Scientist: How does a small binder grip a surface where basic and acidic side chains mingle with aromatic rings, many of them on loops? That is the problem posed by this nuclease homologue from Cohaesibacter.

The target sequence is: MLRTSIVLLSFSVATSSVAMPVCGSGKRVTCVVDGDTFWLGGVKYRLKDVDTPEVRGKCRNERRLAKKATEALRGFLGRGEMQLTTYGRGYYGRVLVKVSIGGVDAGEWLIENGLARRWPDGEKWWCQ

The starting 74-residue minibinder is: VNASDLSEEQQKDLRTLLYDVLQQMGQDVIDRVSLDDYDELLDILARADAQGMNLEDYDNVKRVVRRVAARKSQ

Backbone model:
């Protein structure tokens, strides 16, 4: 029973040249929520092993960086064909995922650009 | 139980959950939700998660929603 619950799914998603939007009102299909969360094909994903600043964070710097991280993820996901590998679900049901485009991992790219920290061990620095 | 009593992972996921829900309701809604309203909603959700959703939790959410809906947007 339990041995069948561990499933890693790898798949590719061809994107058009149209950039993925930031989520607005209404039903979620394909849009970016924030720097580490996006919807694709009606499924909600969270980038594995990274933490980005919260859009409704406690300090102004966190909120400013969160907007930058959201736009950065949106831009990254529109660059080309996504290679997705899923790792089950997080606490509130988001599908944990690693996404790469052209050999570049989205989470690592965000960390390198100062828009995310390594989760959970990286220091949360944005309200310092 | 408040949101701040949750683990860091739970707090992170709960904040994103609430933000996505409010954004689904519309930009005018999220613009009218203050940081204090947001924290109040988070505390309600944290309590419901720990203890199960009850009628008081539902009433509390409706109260916040009505307050937000009555507030004039800027």
């Amino acid at each position: 029973m339990l041995r069948t619950s561990i499933v890693l799914l790898s798949f590719s998603v061809a994107t058009s040249s149209v950039a993925m939007p930031v989520c607005g009102s209404g039903k979620r299909v394909t849009c970016v929520v924030d720097g580490d969360t996006f919807w694709l094909g009606g499924v909600k994903y969270r980038l594995k092993d990274v933490d980005t600043p919260e859009v409704r964070g406690k300090c102004r710097n966190e909120r400013r960086l969160a907007k930058k991280a959201t736009e950065a993820l949106r831009g990254f996901l529109g660059r080309g064909e996504m290679q997705l590998t899923t790792y089950g679900r997080g606490y509130y049901g988001r599908v944990l995922v690693k996404v790469s485009i052209g050999g570049v991992d989205a989470g690592e790219w965000l960390i390198e650009n100062g828009l995310a920290r390594r989760w959970p061990d990286g220091e949360k620095w944005w309200c310092q | 139980v408040n949101a701040s009593d949750l683990s860091e992972e739970q707090q992170k996921d709960l904040r994103t959950l609430l933000y996505d829900v409010l954004q689904q309701m519309g930009q005018d809604v999220i613009d009218r939700v203050s940081l204090d309203d947001y924290d109040e909603l988070l505390d309600i959700l944290a309590r419901a998660d720990a203890q199960g959703m009850n009628l008081e939790d539902y009433d509390n959410v409706k109260r916040v929603v009505r307050r937000v809906a009555a507030r004039k947007s800027q």

Colleague: It has to match charge and shape together, since burying a polar group without a partner is costly. Every structure and binding change we discuss is a computational prediction, not an observation.

Scientist: The first trial changes the binder's K to N at position 12 and D to Q at position 13. In the first helix, K12 forms salt bridges with target D36 and D51, and D13 with target R46 and R94. Should I expect a boost in binding?

Colleague: No, expect a decline, so the starting design stays. The variant has no reliable placement. Losing complementary charges probably hurts, though the two effects cannot be separated here.

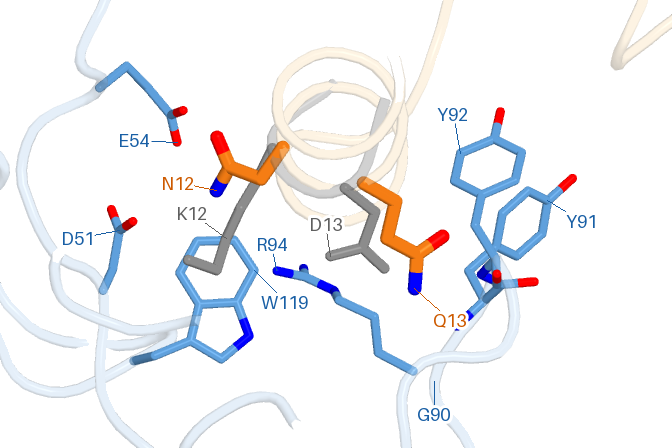
K to N at position 12 and D to Q at position 13 are overlaid on the earlier pose, with old side chains gray, new ones orange and target residues, including D51 and R94, blue. The close-ups each come from a single predicted structure, whose polar contacts are dashed; the description keeps to bonds found in a majority of the models.

Scientist: Next is D to W at position 20. This first-helix aspartate pairs with target R28 and K44 and hydrogen-bonds to W39. Is that a predicted improvement?

Colleague: No, a regression, with no trustworthy bound structure. A bulky, neutral ring presumably cannot replace a small carboxylate between positive charges.

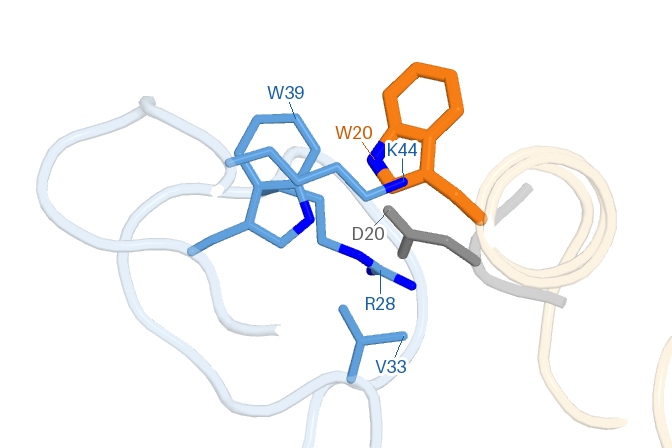
D to W at position 20 is overlaid on the earlier pose near target R28, W39 and K44.

Scientist: Further along that helix, Q24 rests against target R28 and shares a backbone hydrogen bond with target G26. Does Q to A at position 24 lose or gain affinity?

Colleague: It gains predicted affinity and becomes the best design so far. The backbone bond survives, while the R28 contact goes, as do links from binder E8 to target K124 and binder D49 to target Y91. The contacts don't explain the gain; alanine's preference for helices might.

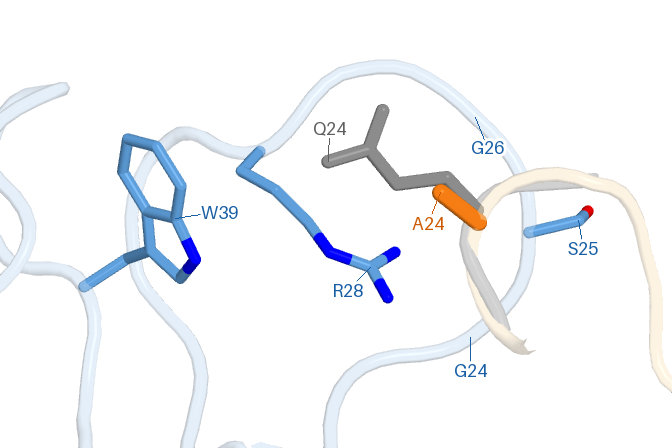
Q to A at position 24 appears beside target G26 and R28.

Scientist: In a binder loop, V33 hydrogen-bonds to target R56 through its backbone. Should I expect V to E at position 33 to boost binding?

Colleague: No, expect a steep decline, with the docking uncertain. Although glutamate could attract arginine, valine may help hold this loop's backbone in place.

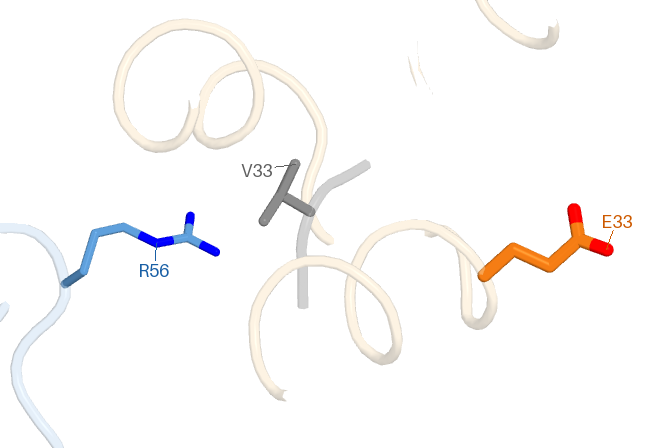
V to E at position 33 is overlaid on the earlier pose near target R56.

Scientist: Binder S7, in the loop before the first helix, has no lasting target contact. Does S to P at position 7 improve binding?

Colleague: Yes, a predicted improvement, and it is carried forward. Proline only grazes target Y91, but binder Q10 gains contact with target Y92, and binder D13 with Y91. A stiffer entry to the helix may settle those neighbours against the tyrosines.

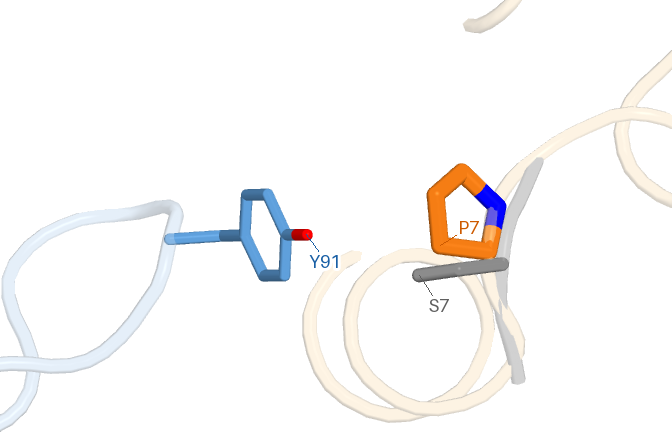
S to P at position 7 appears beside target Y91.

Scientist: What about T to Y at position 16, where the first helix lies against target T37 and R94? Is affinity lost or gained?

Colleague: A great deal is predicted to be lost, and no dependable pose emerges. The space that holds threonine is probably too tight for tyrosine.

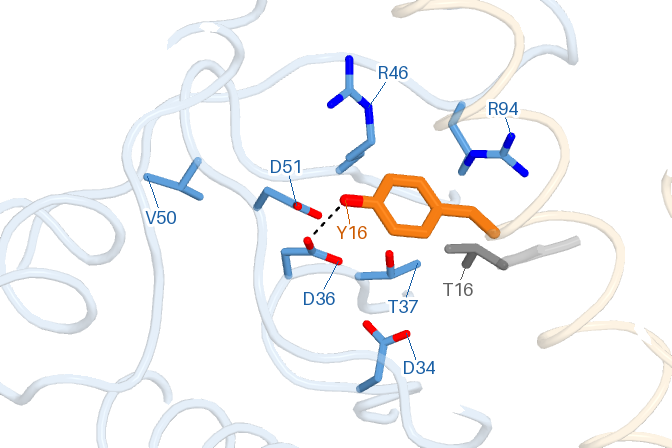
T to Y at position 16 is shown among target D36, T37, R46 and R94.

Scientist: The binder's next residue, L17, leans on target Y92. Should I expect a boost from L to V at position 17?

Colleague: No, expect a decline. Valine still touches Y92, but it is shorter and branches close to the backbone, which may suit this helix less well.

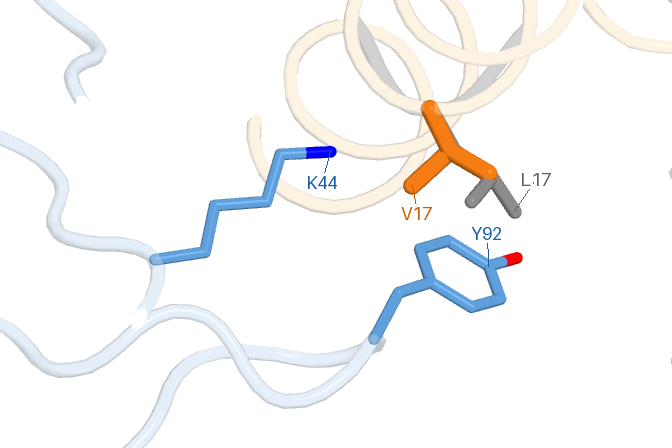
L to V at position 17 appears with target K44 and Y92.

Scientist: Another trial combines L to Q at position 17, replacing that same leucine against Y92, with Y to F at position 58, a fourth-helix site without steady target contact. Does this improve binding?

Colleague: Yes, a large predicted improvement, and both substitutions are kept. Q17 hydrogen-bonds to target K44, and F58 meets target W39. Binder L55 and E56 also reach target Y92, and binder E8 regains target K124, though binder E9 leaves target Y91. An amide plausibly suits the lysine, and a less polar ring the tryptophan, but neither can take sole credit.

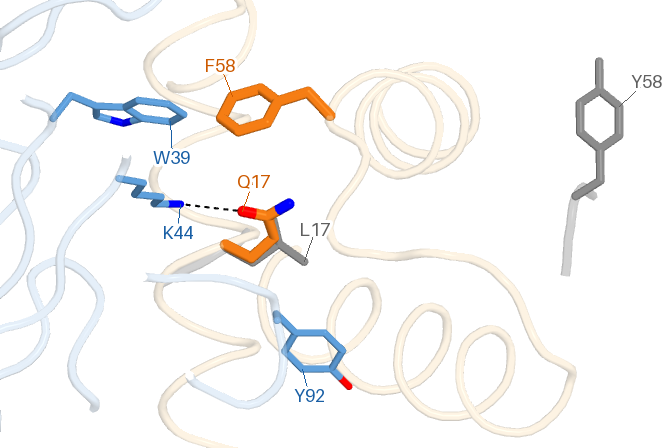
L to Q at position 17 and Y to F at position 58 appear with target W39, K44 and Y92.

Scientist: Early in the first helix, E8 pairs with target R117 and K124 and touches W119. Does E to I at position 8 lose or gain affinity against the new best design so far?

Colleague: Predicted affinity falls sharply, and the placement becomes unreliable. A branched hydrocarbon may fit poorly at a helix start facing charged groups.

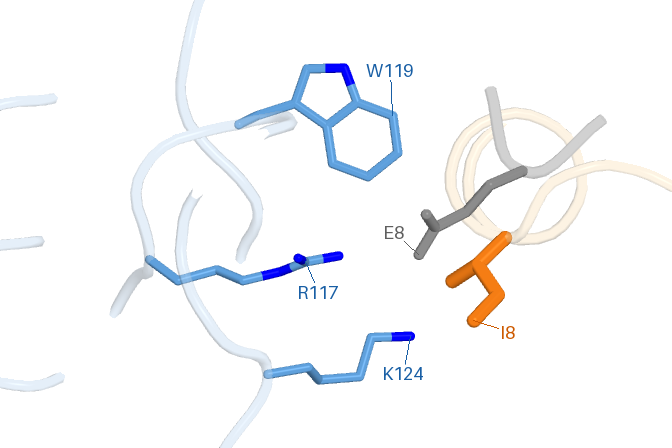
E to I at position 8 is overlaid on the earlier pose near target R117, W119 and K124.

Scientist: Now take K to N at position 12 alone. The lysine pairs with target D36 and D51 and touches W119, but lies close to the target's positive R46 and R94. Should I expect a boost?

Colleague: No, expect a large decline, with no convincing complex. Reaching the aspartates apparently outweighs any repulsion, and asparagine lacks both the length and the charge.

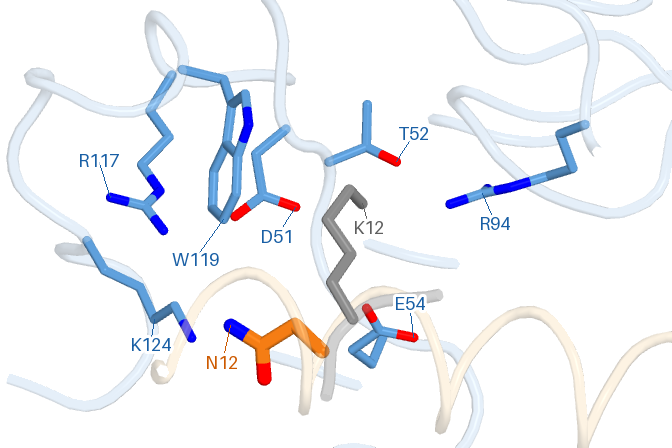
K to N at position 12 is overlaid on the earlier pose near target D51, R94 and W119.

Scientist: Binder D13 pairs with target R94, lies against Y91 and Y92, and hydrogen-bonds to the Y91 backbone. Is D to R at position 13 an improvement?

Colleague: No, a severe predicted regression, without a settled pose. The substitution likely pushes a larger, positive side chain toward the target's arginine.

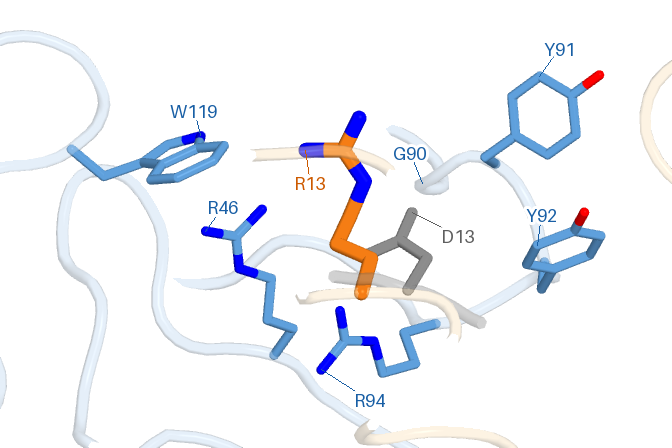
D to R at position 13 is overlaid on the earlier pose near target R46, Y91 and R94.

Scientist: In the binder's third helix, Y38 rests on target R56. Does Y to Q at position 38 lose or gain affinity?

Colleague: It loses heavily in the prediction, even though glutamine still touches R56 and adds hydrogen bonds to its side chain and backbone. Elsewhere, binder Q17 trades target K44 for Y92, and binder T16 loses a hydrogen bond to target R94. An aromatic face may serve this arginine better than extra polar bonds.

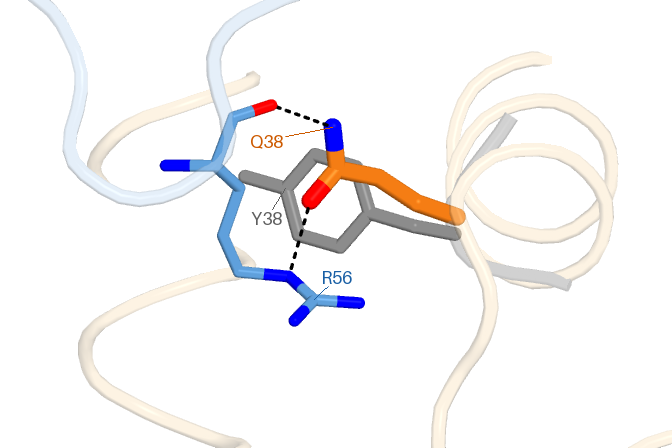
Y to Q at position 38 appears beside target R56.

Scientist: Back in the first helix, Q10 touches and hydrogen-bonds to target Y91 and Y92. Should Q to E at position 10 boost binding?

Colleague: No, expect essentially no change, so glutamine stays. Glutamate retains only the packing against Y91, suggesting those hydrogen bonds add little net benefit.

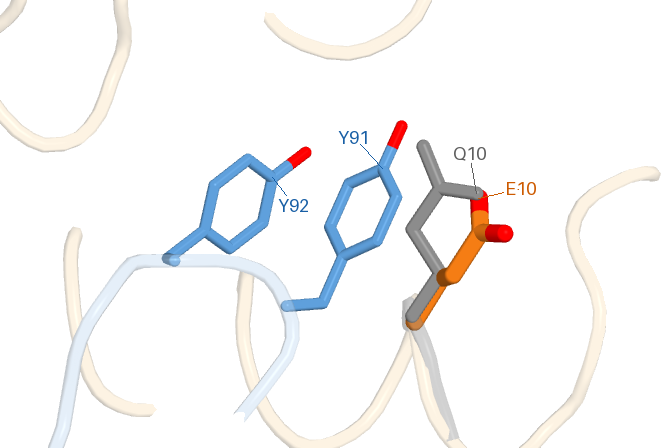
Q to E at position 10 appears with target Y91 and Y92.

Scientist: Consider E to Y at position 8 with Q to H at position 23, near opposite ends of that helix. E8 meets target R117, K124 and W119, while Q23 hydrogen-bonds to the backbone of target C23. Is the pair an improvement?

Colleague: No, a major predicted regression, leaving the binding arrangement unclear. Either ring might disrupt a fit made by a flexible polar side chain, but the blame cannot be divided.

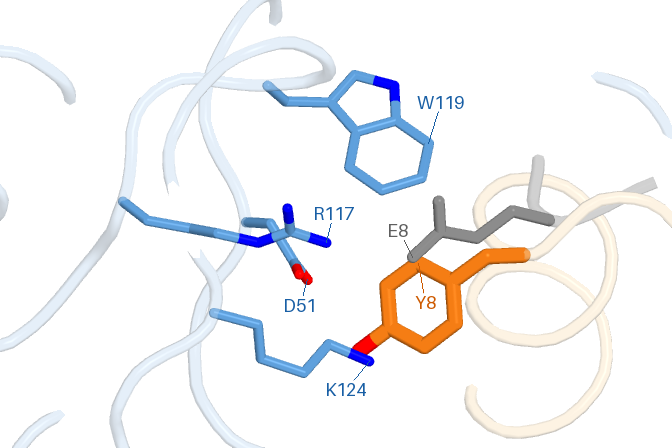
E to Y at position 8 is overlaid on the earlier pose near target R117, W119 and K124.

Scientist: Also in the first helix, L14 sits against target Y92. Does L to V at position 14 lose or gain affinity?

Colleague: It is predicted to lose a lot, and its new contacts are uncertain. As at position 17, valine's shorter reach and weaker helix preference may be responsible.

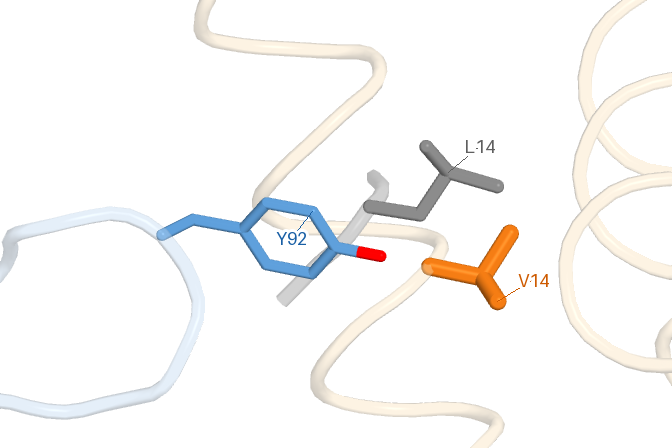
L to V at position 14 appears beside target Y92.

Scientist: Binder L35, in the third helix, presses against target R56. Should I expect L to A at position 35 to boost binding?

Colleague: No, expect a sharp decline, with no secure docking. Alanine probably removes support for the arginine, for the binder's own fold, or for both.

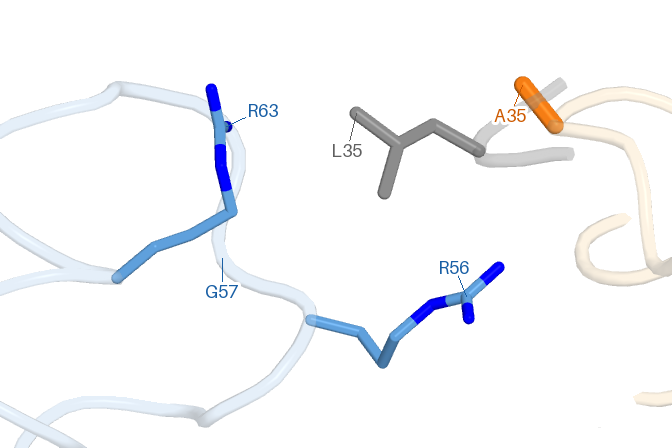
L to A at position 35 is overlaid on the earlier pose near target R56, G57 and R63.

Scientist: In the same helix, D49 touches and hydrogen-bonds to target Y92. Does D to W at position 49 represent an improvement?

Colleague: Yes, a predicted improvement, and it is kept. Tryptophan only brushes Y92, but binder E9 gains contact with target R46 and Y91, and the backbone of binder D13 bonds to target R94. Meanwhile binder E8 loses its salt bridges, so those alone may not explain the sensitivity of position 8. The benefit looks indirect, perhaps a shift in how the first helix sits.

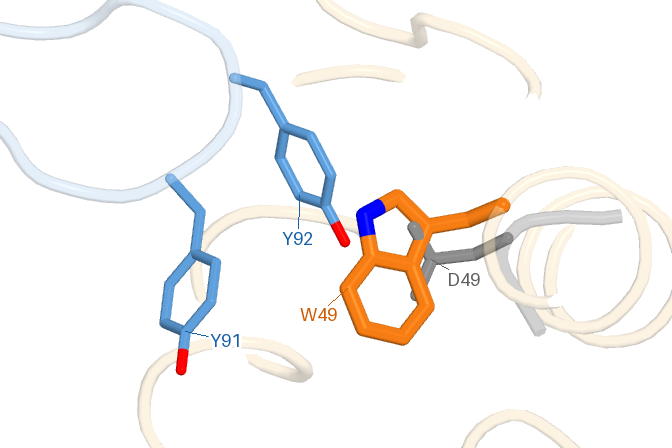
D to W at position 49 appears with target Y91 and Y92.

Scientist: Which design is best overall?

Colleague: The one combining S to P at position 7, L to Q at position 17, Q to A at position 24, D to W at position 49 and Y to F at position 58. It is predicted to bind far better than the start, with a confidently modelled interface.

Its sequence is: VNASDLPEEQQKDLRTQLYDVLQAMGQDVIDRVSLDDYDELLDILARAWAQGMNLEDFDNVKRVVRRVAARKSQ

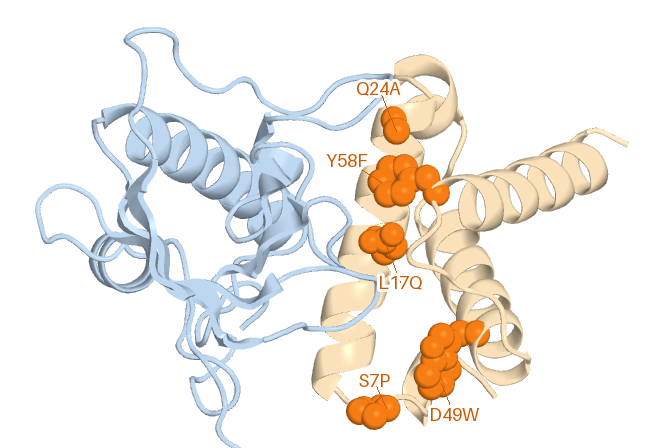
The whole final complex shows the target pale blue, the binder pale orange and the substituted side chains as orange spheres.

Scientist: So what does this target want from a binder?

Colleague: The predictions favor a first helix with matching charges: K12 for target D36 and D51, D13 for target R46 and R94, and D20 for target R28 and K44. They favor a small residue at position 16, leucine at 14 against target Y92, and glutamate at 8 beside target W119. Around target R56, they prefer the binder's hydrophobic L35 and aromatic Y38, with V33 offering its backbone.

They also favor binder Q17 and F58 together, offering an amide to target K44 and a ring to target W39. Binder P7, A24 and W49 seem to help indirectly, while position 10 accepts glutamine or glutamate. They argue against neutralizing or reversing the matched charges, crowding position 16, shortening the contacting leucines, or trading the ring at position 38 for hydrogen bonds.